Side chains at the interface of a nanobody and a DUF4406 domain-containing protein

The target was a DUF4406 domain-containing protein: MNIYISGPIEGVDNYREKFERAKRIIEKGENKVINPAGLDLYGLTREQILNLDLVLLNLCDTIYMLKGWESSCGANREFGYALAKGMDIMFERDE

The starting nanobody, numbered sequentially along its chain, was: DVQLVESGGGLVQPGGSLRLSCAASESIESIILLAWYRQGPGEQRELVAVIIKDGVAIYADSVKGRFTISRDNAKNMVYLLMSNLRPEDTAVYYCNRLFPSPWGQGTQVTVSS

Modelled complex:
Amino acid sequence: MNIYISGPIEGVDNYREKFERAKRIIEKGENKVINPAGLDLYGLTREQILNLDLVLLNLCDTIYMLKGWESSCGANREFGYALAKGMDIMFERDE
Amino acid sequence: DVQLVESGGGLVQPGGSLRLSCAASESIESIILLAWYRQGPGEQRELVAVIIKDGVAIYADSVKGRFTISRDNAKNMVYLLMSNLRPEDTAVYYCNRLFPSPWGQGTQVTVSS
Repeated sequence: MNIYISGPIEGVDNYREKFERAKRIIEKGENKVINPAGLDLYGLTREQILNLDLVLLNLCDTIYMLKGWESSCGANREFGYALAKGMDIMFERDE
Repeated sequence: DVQLVESGGGLVQPGGSLRLSCAASESIESIILLAWYRQGPGEQRELVAVIIKDGVAIYADSVKGRFTISRDNAKNMVYLLMSNLRPEDTAVYYCNRLFPSPWGQGTQVTVSS
């Protein structure tokens, strides 16, 4: 599977840790993971970053939704795109 | 980790052109995102161009229409063709993956008359 991680970034102090932890959990076997929170995109406009994220999402067959995504505009945009594309959808769970 | 080595910088006049090269120590065929960054004097390092595995390229507004990023998977090379260079393009240019990885030495580009 090619998996894209989606979740809240703005206003979340430890968002990089949350995305990276999710990557380690789901990156098993033959799974390939795109972690957008790990990208160094300084120099691009917000619109370019959002569009790049959709291009990356389009390369995937599965989206992995982090807890709290429901209140994130960016994560909701990605979720709507994934639904429209007919991607497989996974949700982060408590342990 | 793949090592990426930059070359091709130099001194050029305004309006001039240069092609930067980035040689990879391993196959780049499976690398999804490759990029050129630059850091000018006293400035934060900034992304100038990204090329995705499928060939799609994205450019910072400051270089759009003047710079072209490309990749040659057979040669394990990434290129940045810079045209119509301006003094504000003066910087150390770095090739890297967009994911965290060590930075190379970079290659200096100086645009001055």

All structures and binding effects described here were computed, and none was measured.

With I32→F/V56→T/L98→G, the binder was predicted to hold the target far more firmly. In CDR1, F32 kept the contact with target I34 and also reached target K32 and L59. In CDR2, T56 met target V55, where valine had lacked a steady partner. In CDR3, G98 gave up leucine's contact with target L41 but kept the backbone hydrogen bond to target D40. Broader hydrophobic coverage and less crowding could both have helped. This mutant became the template, the design on which further mutations were made.

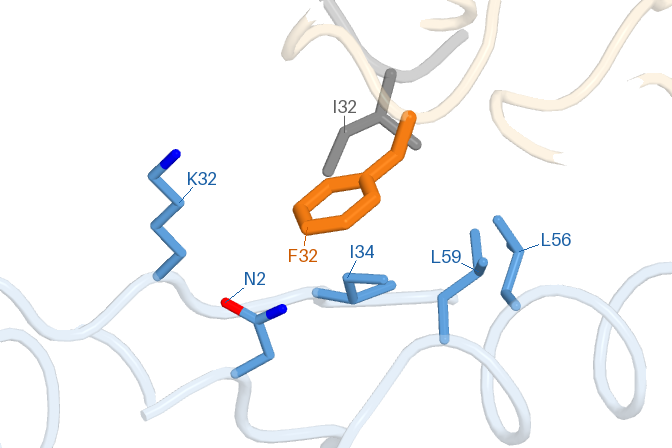
I32→F is shown near target K32, I34 and L59, with the old side chain gray, the new one orange and target residues blue. Only one of the repeated predictions is pictured each time, with dashes for its possible hydrogen bonds; the description keeps to bonds found in a majority of the models.

Adding F32→Y/I58→L/F99→M was expected to make binding far weaker. The nanobody docked differently: Y32 moved to target L39 and Y42, L58 went to target N2, I34 and L59, and M99 took over the target L44, Q48 and L52 patch from binder I58. So broad a rearrangement could not be traced to one mutation.

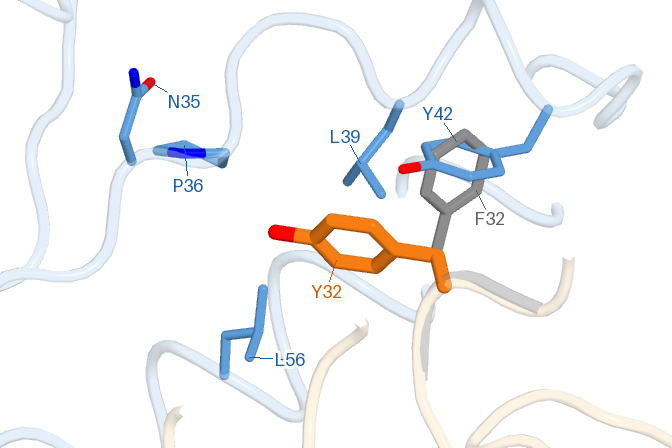
F32→Y is shown near target L39 and Y42, with the old binder laid onto the new pose.

The next mutant, S30→R/L33→D/R97→K, was a large predicted regression from the template. No reliable bound arrangement emerged. Binder L33 had rested against target L39 and L52, so one plausible cost was placing a charged aspartate among leucines, which cannot replace the water it would lose.

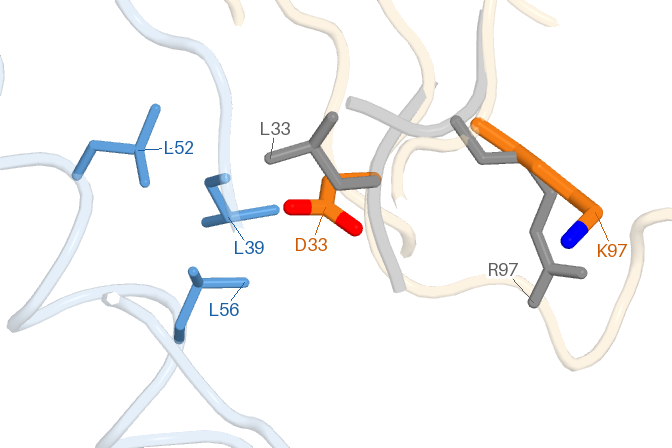
L33→D and R97→K are shown near target L39, L52 and L56, with the mutant laid onto the earlier pose.

What F32→W/V50→I/G98→R did was sharply reduce predicted binding. The mutant could not be placed with confidence. All three side chains had grown, at positions that had faced target I34, L52 and D40 respectively, so crowding was a possible cause.

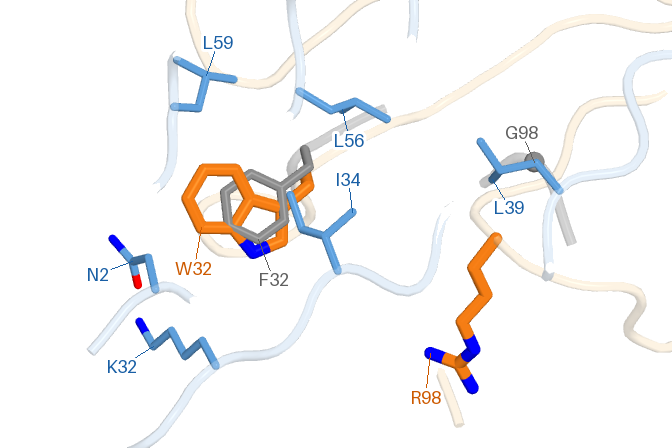
F32→W and G98→R are shown near target I34, L39 and L59.

The I58→P mutant was modelled as a far weaker binder than the template. Isoleucine in CDR2 had covered target L44, Q48 and L52, whereas proline only grazed the last, and binder L33 lost that same leucine. Proline's ring folds back onto its own backbone, so it probably lacked the reach and may have distorted the strand.

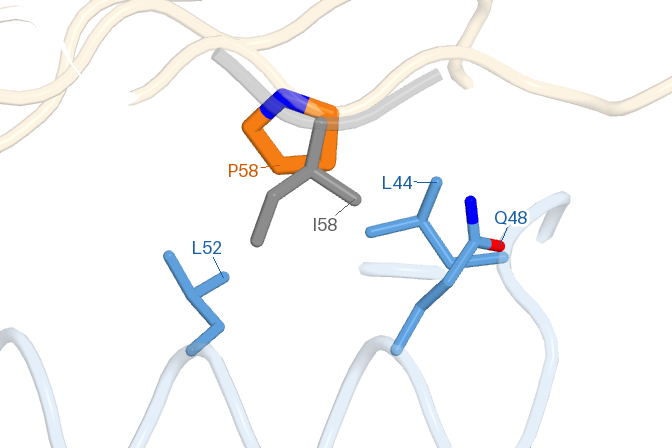
I58→P is shown near target L44, Q48 and L52.

With S30→W/F32→L/T56→L, the binder was predicted to hold the target less firmly. W30, like serine, found no lasting partner, and binder position 56 still met target V55. L32 kept target I34 but exchanged target K32 and L59 for L56, while binder L33 lost target L39 and L52. Poorer CDR1 packing was a likely explanation.

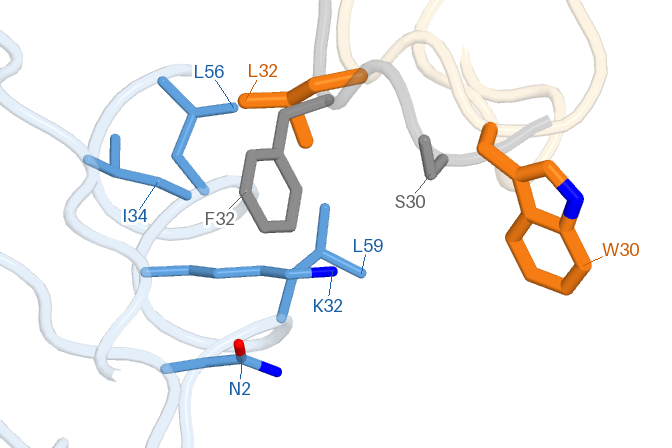
F32→L and S30→W are shown with target K32, I34, L56 and L59.

Adding L33→F/Y59→R/F99→S was expected to make little difference to binding, and the template was retained. F33 kept target L39 and traded target L52 for L41. R59 bonded to target Q48 through its backbone, just as tyrosine had. S99 formed a backbone hydrogen bond with target G38, perhaps offsetting the loss of the bond between binder G98 and target D40.

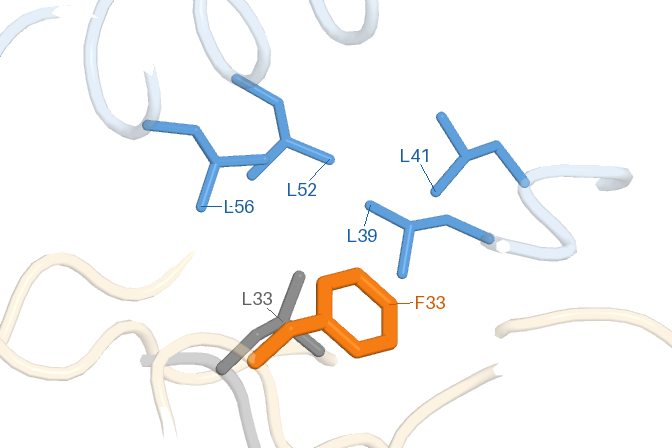
L33→F is shown near target L39, L41 and L52.

For L33→F/D54→S/G98→V, the prediction was a steep decline from the template. No dependable complex was obtained. F33 had just been tolerated in other company, which cast suspicion on replacing D54, a partner of target L59, or on putting a branched valine beside target D40.

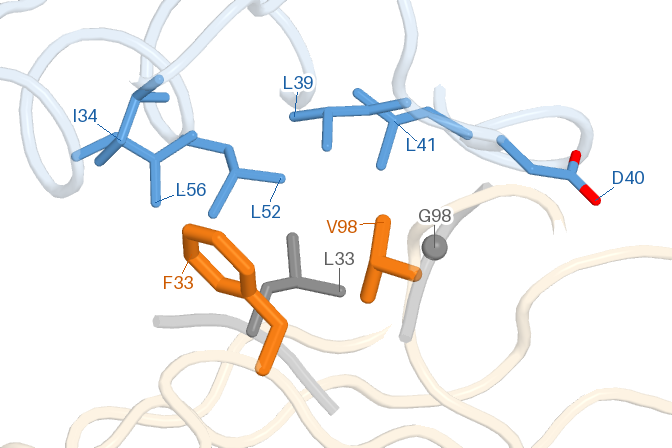
G98→V and L33→F are shown near target L39, D40 and L41.

The computed effect of F32→M/R97→L/G98→I was to reduce binding greatly. Of phenylalanine's partners, M32 kept only target L59, and L97 lost arginine's faint contact with target L39. I98 leaned on that leucine but made no backbone bond to target D40. Both CDR1 and CDR3 therefore seemed less well seated.

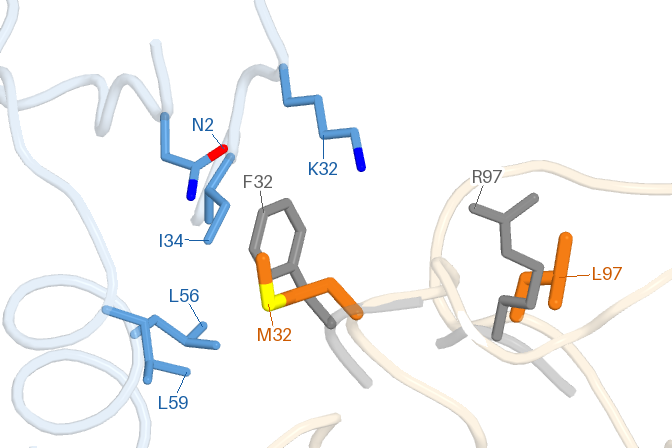
F32→M and R97→L are shown with target K32, I34 and L59.

The G98→M mutant was a far weaker predicted binder than the template. The backbone bond to target D40 survived, but binder F32 lost target K32, binder L33 shifted from target L52 to L56, and binder I52 lost target L56. This single mutation suggested that a long side chain here could disturb packing across the interface, despite a new hydrogen bond from binder D61 to target Q48.

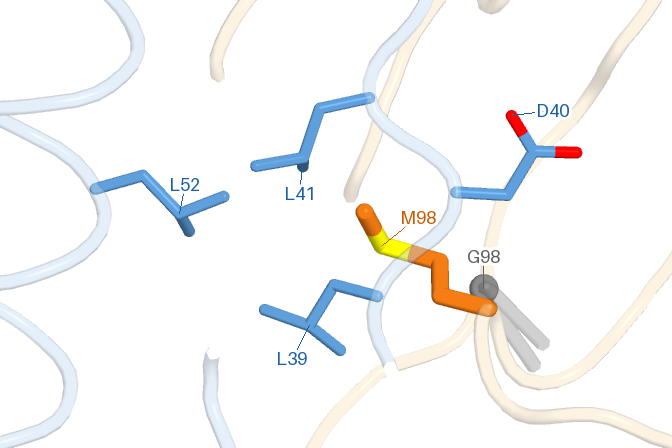
G98→M is shown near target L39, D40 and L41.

With I52→V, the binder was predicted to hold the target more firmly, and this mutant became the template. Isoleucine in CDR2 had touched target L52, V55 and L56. Valine kept only target V55 in this model, while binder L33 gained target L56. Removing one carbon may have let neighbouring residues settle better, although the contacts alone did not explain the gain.

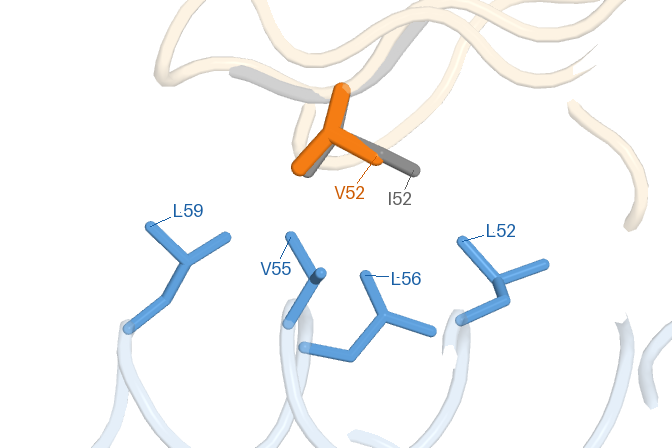
Binder I52→V is shown near target L52, V55 and L56.

Adding L33→D/G98→Q/F99→L was expected to weaken binding greatly. D33 met target L39 instead of L52 and L56. Q98 exchanged the backbone bond to target D40 for a hydrogen bond to target K23, and L99 reached target R16 and bonded to target G38. The new bonds apparently could not repay the lost leucine packing and displaced CDR3.

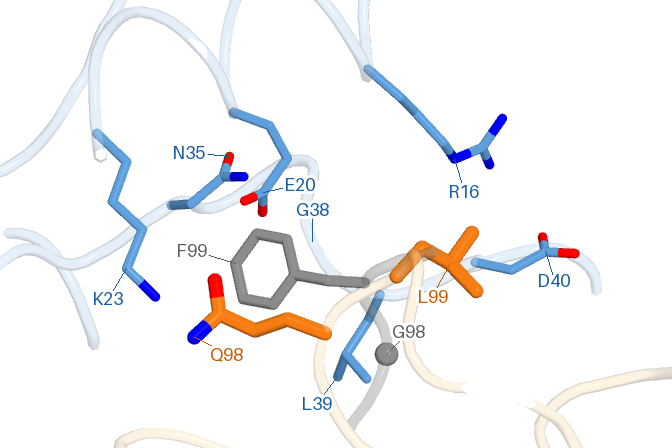
G98→Q and F99→L are shown near target R16, K23 and G38, with the old binder laid onto the new pose.

The F32→Y/K53→S/P100→G combination was a predicted improvement on the template and replaced it. Y32 lay against target I34 and L56, leaving target K32 and L59. S53 brushed target L59 as lysine had, and G100 lost proline's marginal contact with target G38. A better seated ring or a more flexible CDR3 might have helped, but neither was tested alone. Tyrosine at 32, seen earlier in a much weaker mutant, was evidently acceptable in this setting.

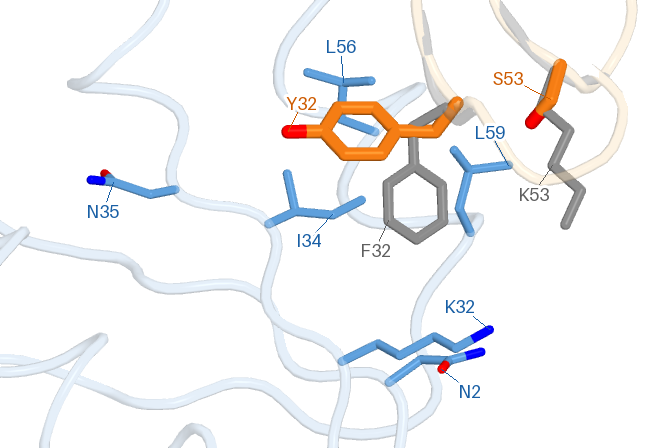
F32→Y and K53→S are shown near target I34, L56 and L59.

What I58→F did was leave predicted binding about where it was, so the template stood. The ring kept target Q48 and L52, lost target L44 and gained target N51 and V55. Unlike proline, it seemed to supply a comparable hydrophobic surface.

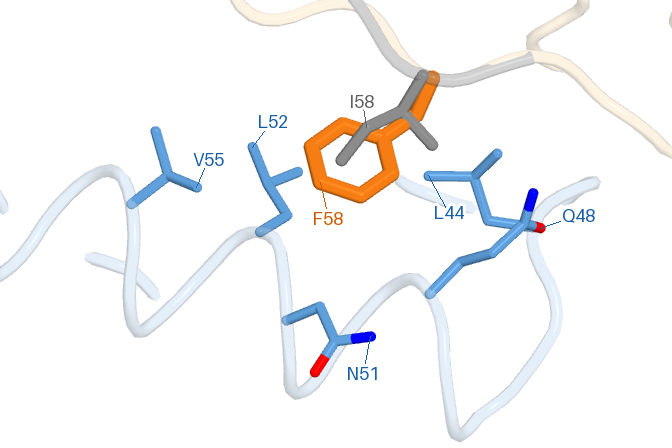
I58→F is shown near target Q48, N51, L52 and V55.

The Y59→F mutant was much like the template in modelled binding and was not kept. This CDR2 residue bonded to target Q48 through its backbone both before and after, which probably made the tyrosine hydroxyl dispensable.

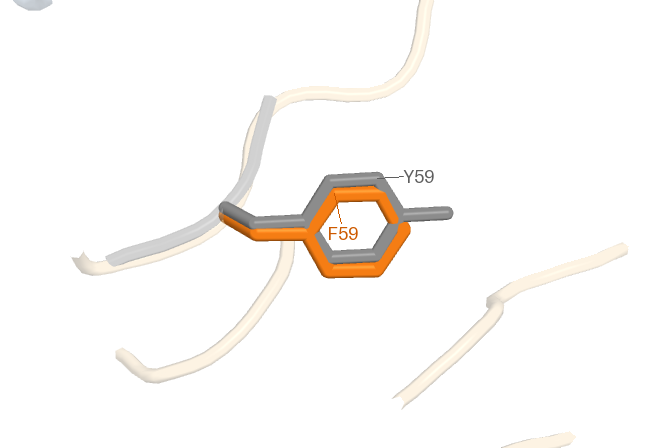
Y59→F is shown, with no target residue close enough to be drawn.

With D54→W, the binder was predicted to hold the target less firmly. Aspartate in CDR2 had rested on target L59, but tryptophan found no steady contact, and binder L33 lost target L56. The bulky ring presumably did not fit, despite the hydrophobic residue nearby.

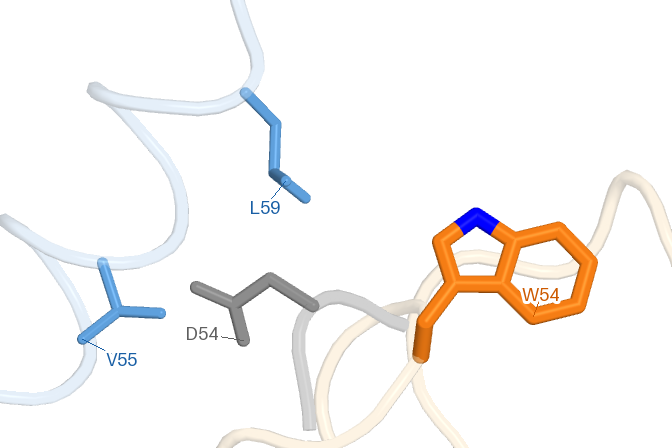
D54→W is shown near target V55 and L59.

Adding Y59→K/G98→F/F99→M was expected to make binding much weaker. K59 preserved the backbone bond to target Q48. F98, however, lay on target L39 without bonding to target D40, and M99 lost target G38 and L39. The damage therefore seemed to arise in CDR3, again with bulk at position 98.

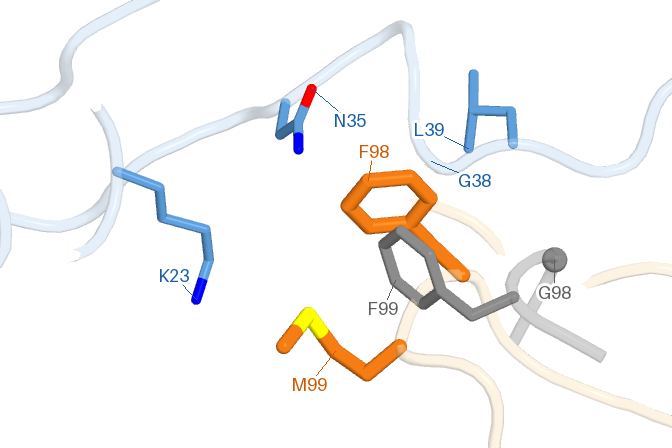
G98→F and F99→M are shown near target G38 and L39.

For L33→A/G98→P/F99→I, the prediction was essentially no change from the template, which was retained. A33 lost target L39, L52 and L56, and I99 only skimmed target G38 and L39. Compact P98 kept the bond to target D40 and added contact with target L39, while binder D61 bonded to target Q48. These gains may have balanced the losses, and alanine may have made room for proline.

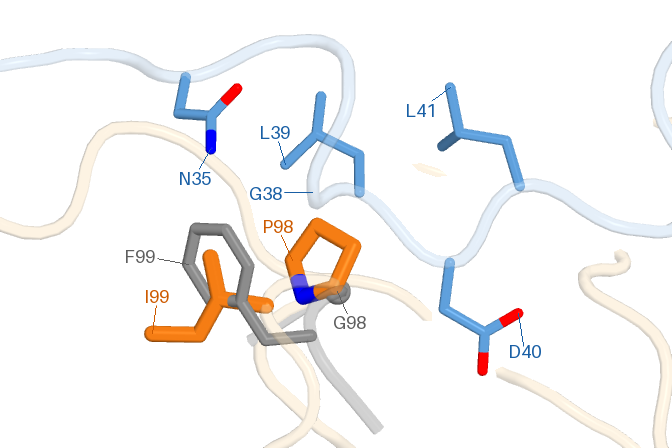
G98→P and F99→I are shown near target G38, L39 and D40.

The best design carried I32→Y/I52→V/K53→S/V56→T/L98→G/P100→G and had a confidently modelled interface, with far stronger predicted binding than the start. Its sequence was: DVQLVESGGGLVQPGGSLRLSCAASESIESIYLLAWYRQGPGEQRELVAVIVSDGTAIYADSVKGRFTISRDNAKNMVYLLMSNLRPEDTAVYYCNRGFGSPWGQGTQVTVSS

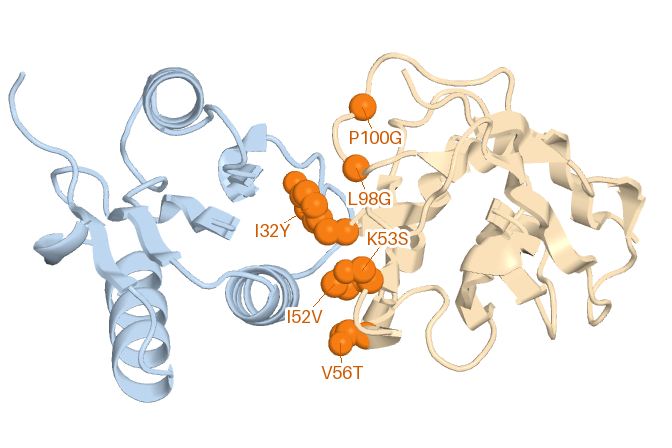
The final complex is shown with the target pale blue, the binder pale orange and side chains that differ from the start as orange spheres.

The predictions favored a binder that covered the target's exposed hydrophobic residues with closely fitting side chains. That meant an aromatic ring at binder 32 against target I34, leucine at binder 33 against target L39, L52 and L56, valine rather than isoleucine at binder 52, and isoleucine or phenylalanine at binder 58. The modestly sized D54 and T56 of the binder met target L59 and V55. The unmutated framework also took part, with Y37 bonding to target D40, and binder Q44, E46 and L47 gathering around target Y42.

They also favored backbone hydrogen bonds, from binder 59 to target Q48, where side chain identity seemed to matter little, and from binder 98 to target D40, where glycine served well and proline was tolerated in one combination. They argued against proline at 58, tryptophan at 54 and long or branched side chains at 98. Aspartate at 33 also looked worth avoiding, although it was only tried alongside other mutations.